Side-chain replacements in a minibinder against a four-helix bundle

The target is a four-helix bundle protein from Candidatus Shapirobacteria.

Target sequence: MTERYNLVERVEKLGKSIISFAKQIPKNTITLPLISQFIRAGTSIGANYCEADDAESRNDYIHKVGIAKKEAREAMYWTKMLVEAEPKLKNEALVIYQEAKEVNLIMNAIIIF

Starting binder sequence: WKKLYKLAAMAAQIAIDAMNIKSDDFDDDDDDFDVDDLLKLAAKVVKKAGGDLSPEIKKMMMEIIKKILKSLKKQ

All structures and effects described here come from computational predictions of the binding interface, not from measurements.

The first trial makes the replacement D24E in a loop of the binder, and the predicted effect is neutral. Aspartate only grazes target L94, and the longer glutamate brushes K90 and L94 without settling against either. The parent sequence, meaning the best design so far, stays the same.

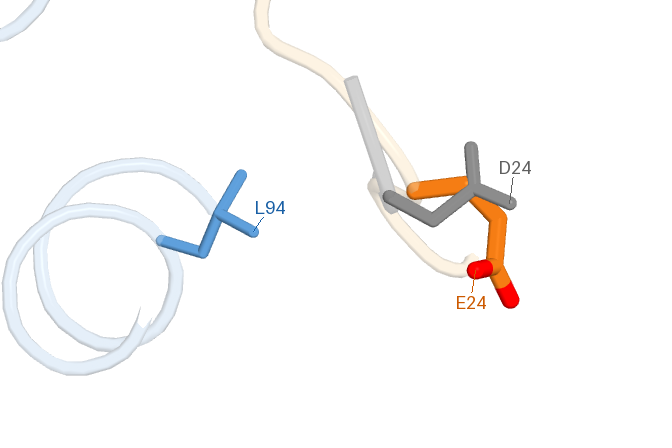
D24E near target L94, with the old side chain in gray, the new one in orange and target residues in blue. In every panel, a dashed line is a polar contact in that particular model; a bond that most other predictions lack is treated as absent in the text.

K67R, in the binder's third helix, is predicted to leave binding about the same. Lysine donates a hydrogen bond to the backbone of target I112, whereas arginine keeps the charge but only skims I112 and F113. That bond appears dispensable, and lysine stays.

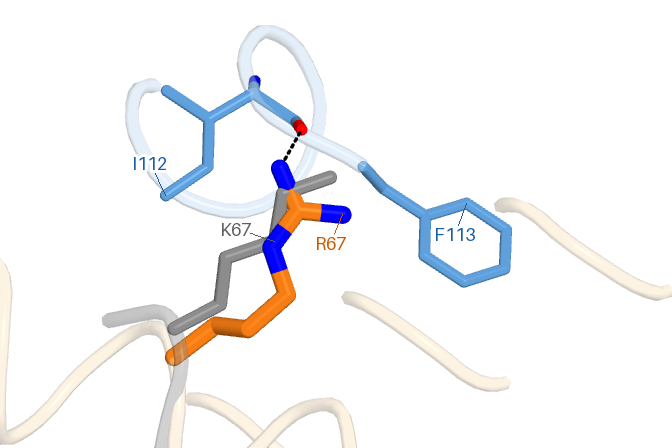
K67R with target I112 and F113.

The next trial combines D24E and F26H in the binder's loop and is predicted to be neutral. F26 lies against target K80, V83, K90, A93, L94 and Y97, with a backbone hydrogen bond to Y97. Neither H26 nor E24 keeps a steady hold on the target, and binder S23 loses its hydrogen bonds to target Q98. New contacts, including a hydrogen bond from binder N20 to target E102, may compensate. Neither replacement is kept.

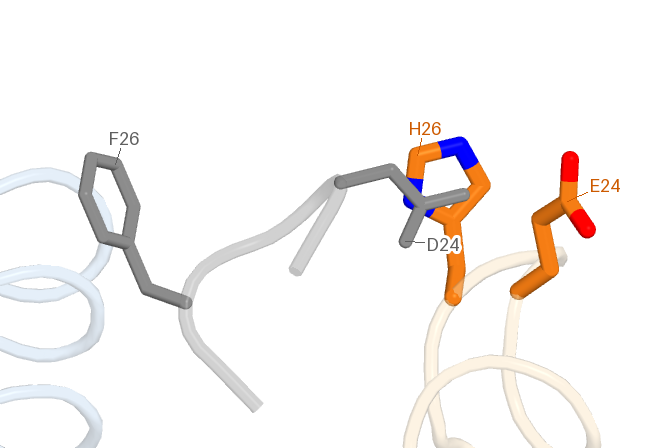
F26H and D24E, with the old binder laid onto the new pose and no target residue close enough to draw.

F26G removes that loop side chain altogether, with no appreciable change in predicted binding. The contacts of the ring and the S23 bonds again disappear, and N20 again bonds to target E102. An extensive set of contacts evidently need not be essential, perhaps because a loop can settle in another way. The parent sequence retains F26.

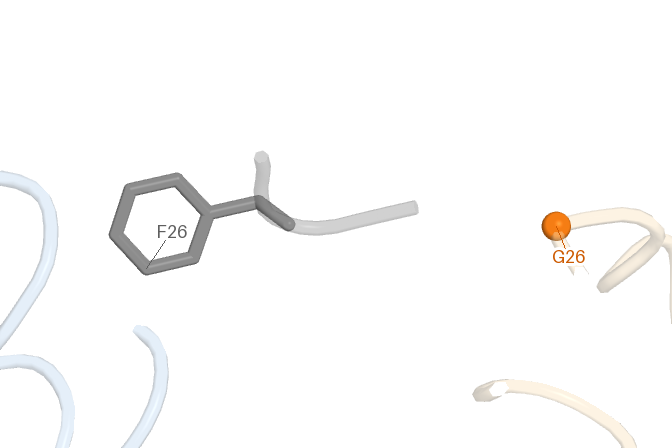
F26G, with the old binder laid onto the new pose and no target residue within drawing range.

Together, W1F at the binder's N-terminus and Q13M in its first helix are predicted to strengthen binding. F1 keeps tryptophan's contacts with target S57, R58 and Y61 and adds E56. At position 13, glutamine touches target R4 and Y5 and hydrogen-bonds to R10 and E102, while methionine gives up those bonds to lie among Y5, N6, L7 and I106. Binder I14 and D17 also engage target Y5, although D17 comes close to the like charge of target E102. This trial alone cannot divide the credit, and both replacements enter the parent sequence.

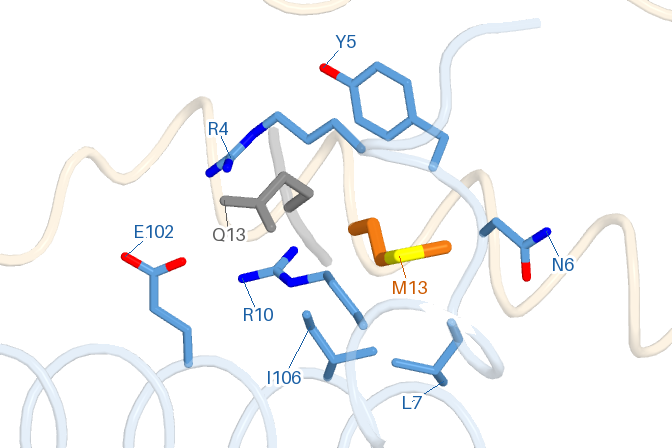
Q13M with target R4, Y5, N6, L7, R10, E102 and I106.

A8V, in the first helix, is predicted to boost binding greatly. Alanine touches target F113, and valine reaches both F113 and I110. Binder K67 also comes to rest against F113, while binder A9 loses its contact with I110. The added methyl groups probably fill spare room on this hydrophobic surface. V8 is carried forward.

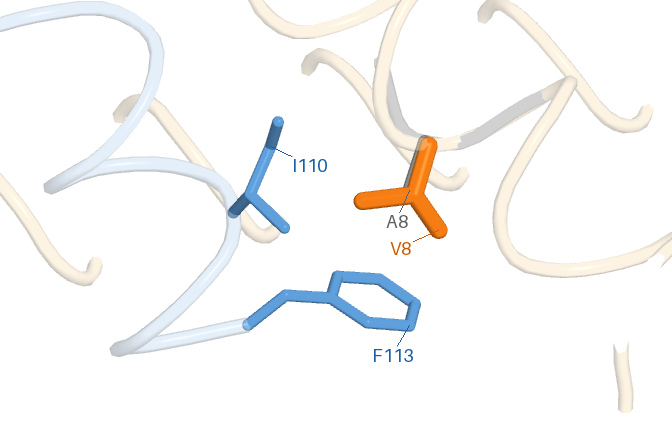
A8V with target I110 and F113.

For K22H, in the binder's loop, the predicted effect is negligible. Lysine in the current parent sequence makes only glancing contact with target Q98, and histidine does the same. With little to gain or lose here, K22 remains.

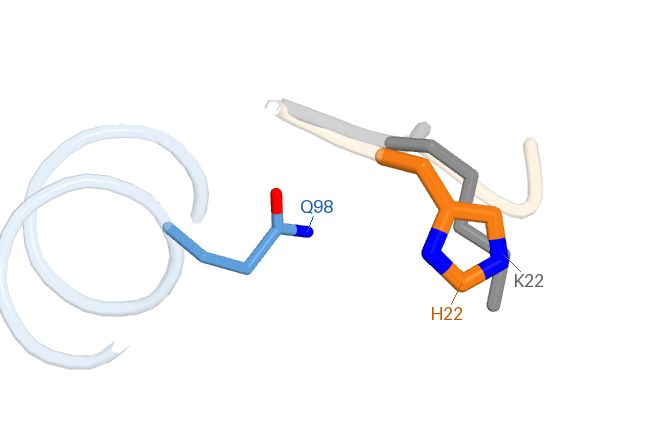
K22H with target Q98.

M13F, in the first helix, is predicted to be strongly deleterious. Phenylalanine still meets target Y5, L7 and I106, trading N6 for R10, but binder D17 and V45 lose their contacts with target Y5. A rigid ring may fit this site less well than a flexible thioether chain and so disturb its neighbors. Methionine is retained.

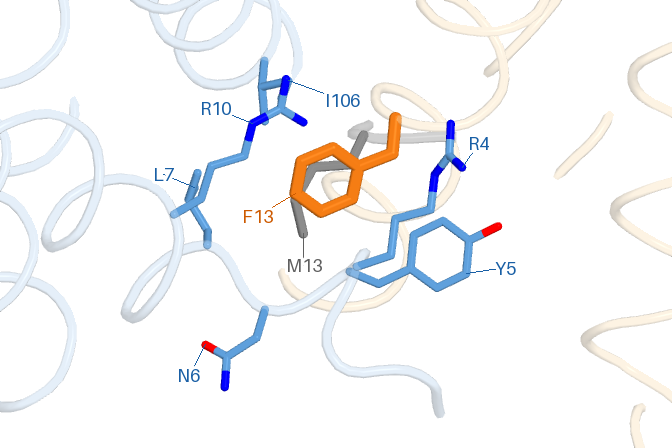
M13F with target R4, Y5, N6, L7, R10 and I106.

F26G is now tried in the parent sequence carrying F1, V8 and M13, and it is predicted to be neutral. Glycine has no stable contact with the target, binder I21 lets go of target Q98 and K101, and binder N20 gains its hydrogen bond to target E102. The loop tolerates losing its ring in this background too, and the parent sequence is unchanged.

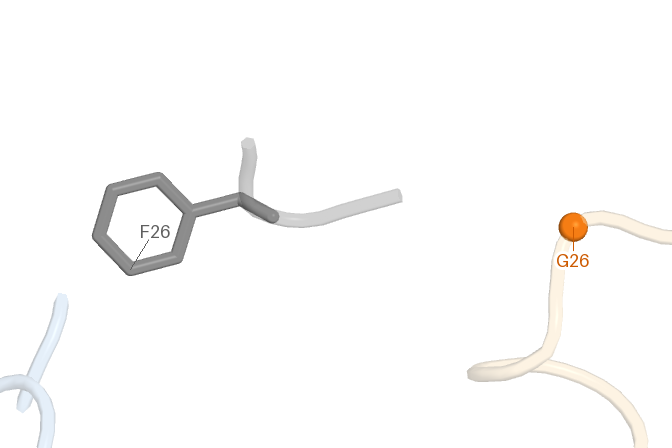
F26G, showing the old binder laid onto the new pose, with no target residue near enough to appear.

Y5I, in the binder's first helix, is predicted to weaken binding severely. The tyrosine hydrogen-bonds to target R58 and lies against R58, Y61, I62, I110 and F113, but isoleucine reaches only Y61. Hydrophobic character alone seems insufficient where a broad ring with a polar tip can span the site. Tyrosine stays.

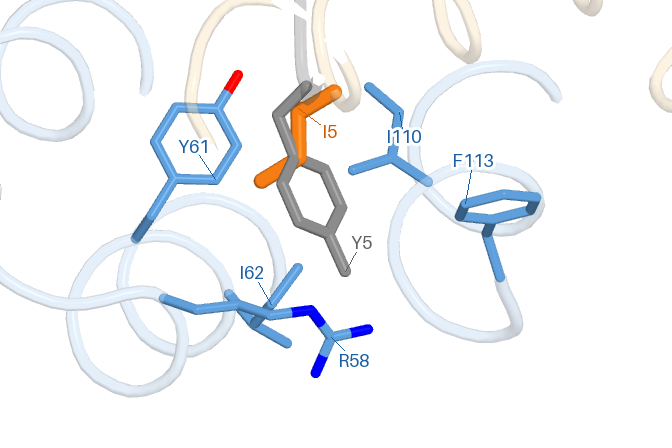
Binder Y5I with target R58, Y61, I62, I110 and F113.

M13Q restores the starting residue in the first helix, and the predicted effect is strongly negative. Glutamine recovers its hydrogen bonds to target R10 and E102 but gives up methionine's contacts with N6, L7 and I106. Binder I14 and D17 also release target Y5. Nonpolar contact appears to be worth more here than the hydrogen bonds, whose partners could otherwise be satisfied by water. This isolates M13 as beneficial, and it is kept.

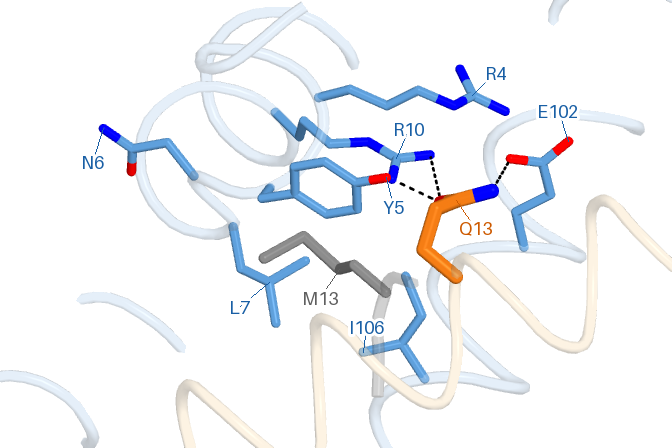
M13Q with target R4, Y5, N6, L7, R10, E102 and I106.

With V8H in the first helix, predicted binding diminishes sharply. Histidine touches target F113 but loses valine's contact with I110, and binder Y5 loses its own contact with F113. If alanine underfills this site, histidine is probably too large and polar for it. The parent sequence keeps valine.

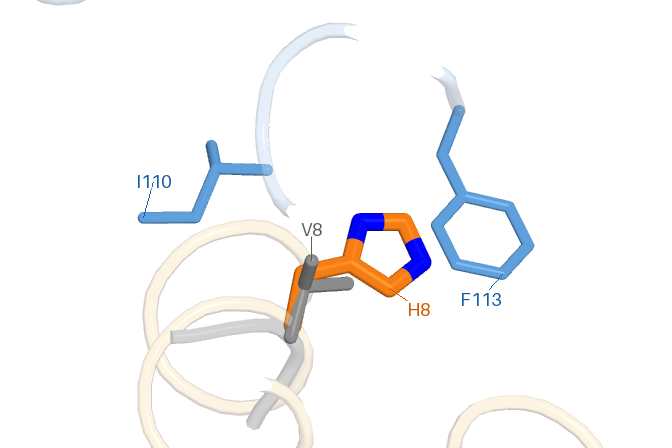
V8H with target I110 and F113.

Pairing A12G in the first helix with D28E in the loop is predicted to be highly deleterious. Alanine rests on target I106, which glycine scarcely reaches. E28 preserves aspartate's salt bridge to target R73 and adds contact with M76, but loses the hydrogen bond to Y97. Glycine's missing methyl group and low helix propensity offer a plausible cause, though the two replacements cannot be separated. Neither is adopted.

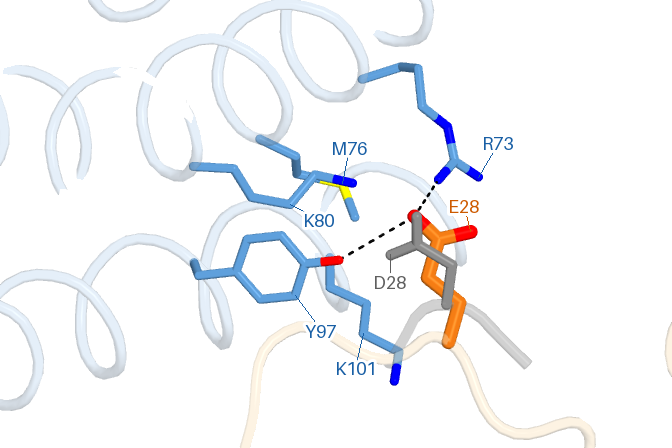
D28E with target R73, M76, K80, Y97 and K101.

I64W, in the third helix, has a large negative predicted effect. Isoleucine sits against target F113, and tryptophan touches both F113 and A109. Elsewhere, binder M13 loses target N6, and binder I21 and D27 lose target K101. The bulky indole may shift the binder at the expense of distant contacts. I64 stays.

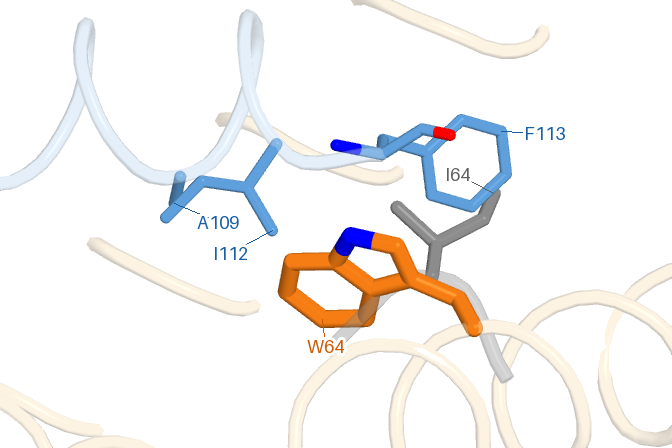
I64W with target A109, I112 and F113, the old binder laid onto the new pose.

F1W returns tryptophan to the N-terminus and is predicted to be beneficial. Both rings contact target S57, R58 and Y61, with tryptophan touching A55 in place of E56. The larger ring may cover this patch more fully. The result also suggests that the earlier paired gain came from Q13M despite W1F. W1 joins the parent sequence.

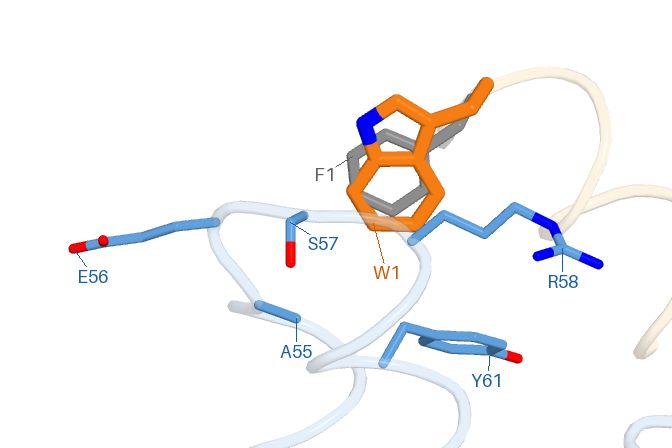
F1W with target A55, E56, S57, R58 and Y61.

The replacement I16Q, in the first helix, is predicted to diminish binding greatly. Both side chains touch target E102, L105 and I106, so the identity of the partners does not explain the loss. A likely reason is that glutamine places a polar amide against the nonpolar L105 and I106 without gaining a hydrogen bond. Isoleucine is retained.

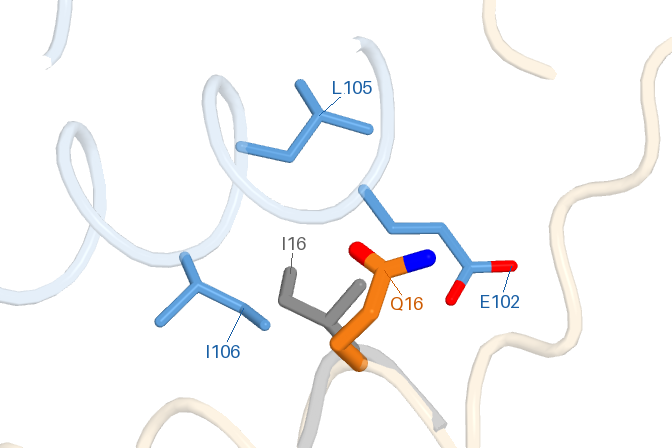
I16Q with target E102, L105 and I106.

For F26W in the loop, the predicted effect is negative. Tryptophan keeps most of phenylalanine's partners but loses target A93 and the backbone hydrogen bond to Y97. Binder D28 also abandons target R73 and Y97 for a salt bridge with K101. Since histidine and glycine leave this site without penalty, a larger ring that stays in it and unsettles the loop may cost more than no contact at all. F26 remains.

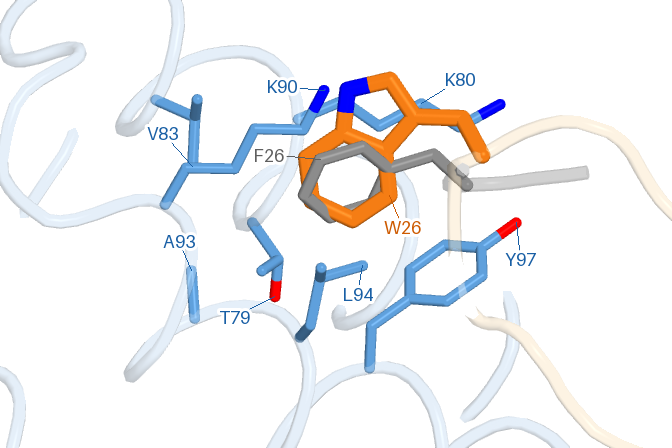
F26W with target T79, K80, V83, K90, A93, L94 and Y97.

I68F, in the third helix, is predicted to weaken binding substantially. Isoleucine lightly brushes target A109 and F113, whereas phenylalanine presses against L105 and A109. Meanwhile binder W1, M13 and I21 lose contact with target A55, N6 and K101, respectively. As at position 64, added bulk may alter how the whole binder sits. The replacement is dropped.

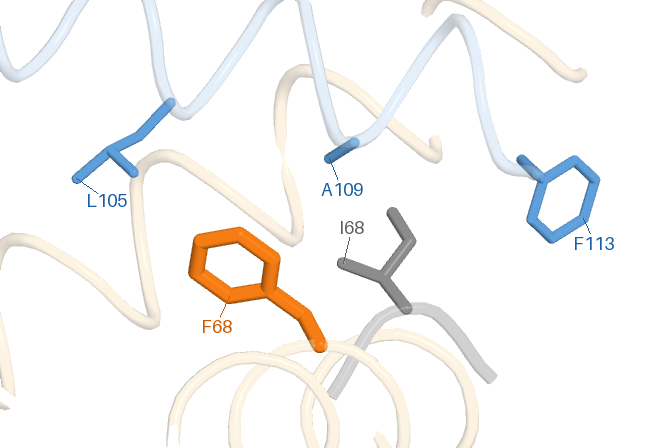
I68F with target L105, A109 and F113.

A9V, in the first helix, is predicted to be deleterious. Alanine lies just within reach of target L7, Y49, Y61 and I110. Valine makes firmer contact with L7 and I110, but binder D17 loses its hydrogen bond to target Y5. The change that helps at position 8 may crowd this neighboring site, and alanine stays.

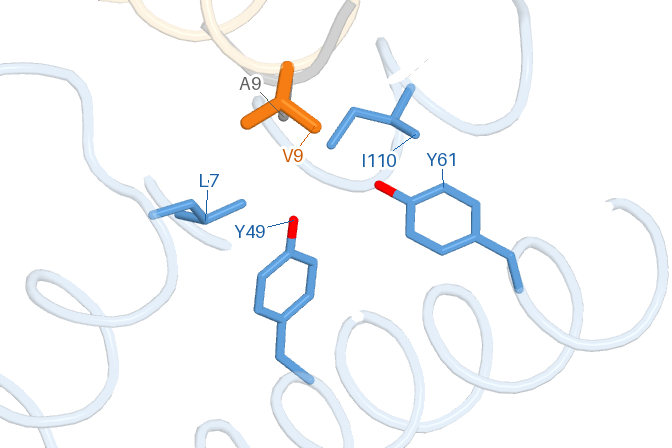
A9V with target L7, Y49, Y61 and I110.

The best design overall differs from the start by A8V and Q13M. It is predicted to bind much more strongly, with a confidently modelled interface.

Final binder sequence: WKKLYKLVAMAAMIAIDAMNIKSDDFDDDDDDFDVDDLLKLAAKVVKKAGGDLSPEIKKMMMEIIKKILKSLKKQ

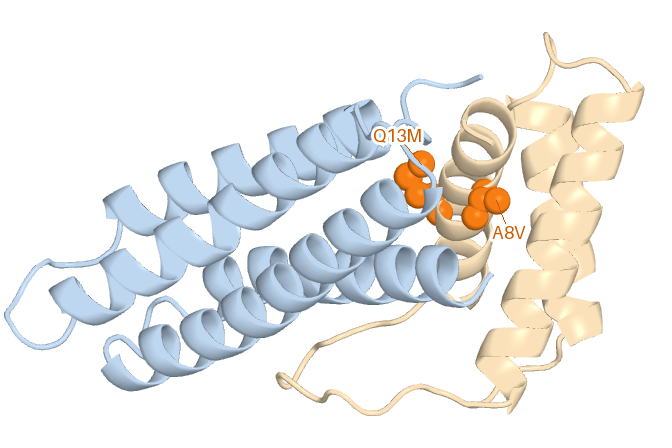
The final complex, with the target in pale blue, the binder in pale orange and side chains that differ from the start as orange spheres.

The predictions favor an interface carried by the binder's N-terminus and first helix, with each side chain matched in size to its site. They prefer tryptophan at position 1 against target S57, R58 and Y61, and tyrosine at position 5, bonded to R58 and reaching across to F113. Position 8 suits a compact valine against target I110 and F113, position 13 a flexible methionine beside L7 and I106, and position 16 a nonpolar isoleucine against L105 and I106. Alanine is favored at position 9 and, less certainly, at position 12.

The predictions disfavor the polar replacements tried at binder positions 8, 13 and 16, and larger aromatic rings at 13, 26, 64 and 68, even when these add contacts. Positions 22, 24 and 67 tolerate the changes tried, and position 26 can lose its ring with little predicted cost. The largest predicted gains come from modest nonpolar side chains that fit the target's hydrophobic surface around L7, I106, I110 and F113.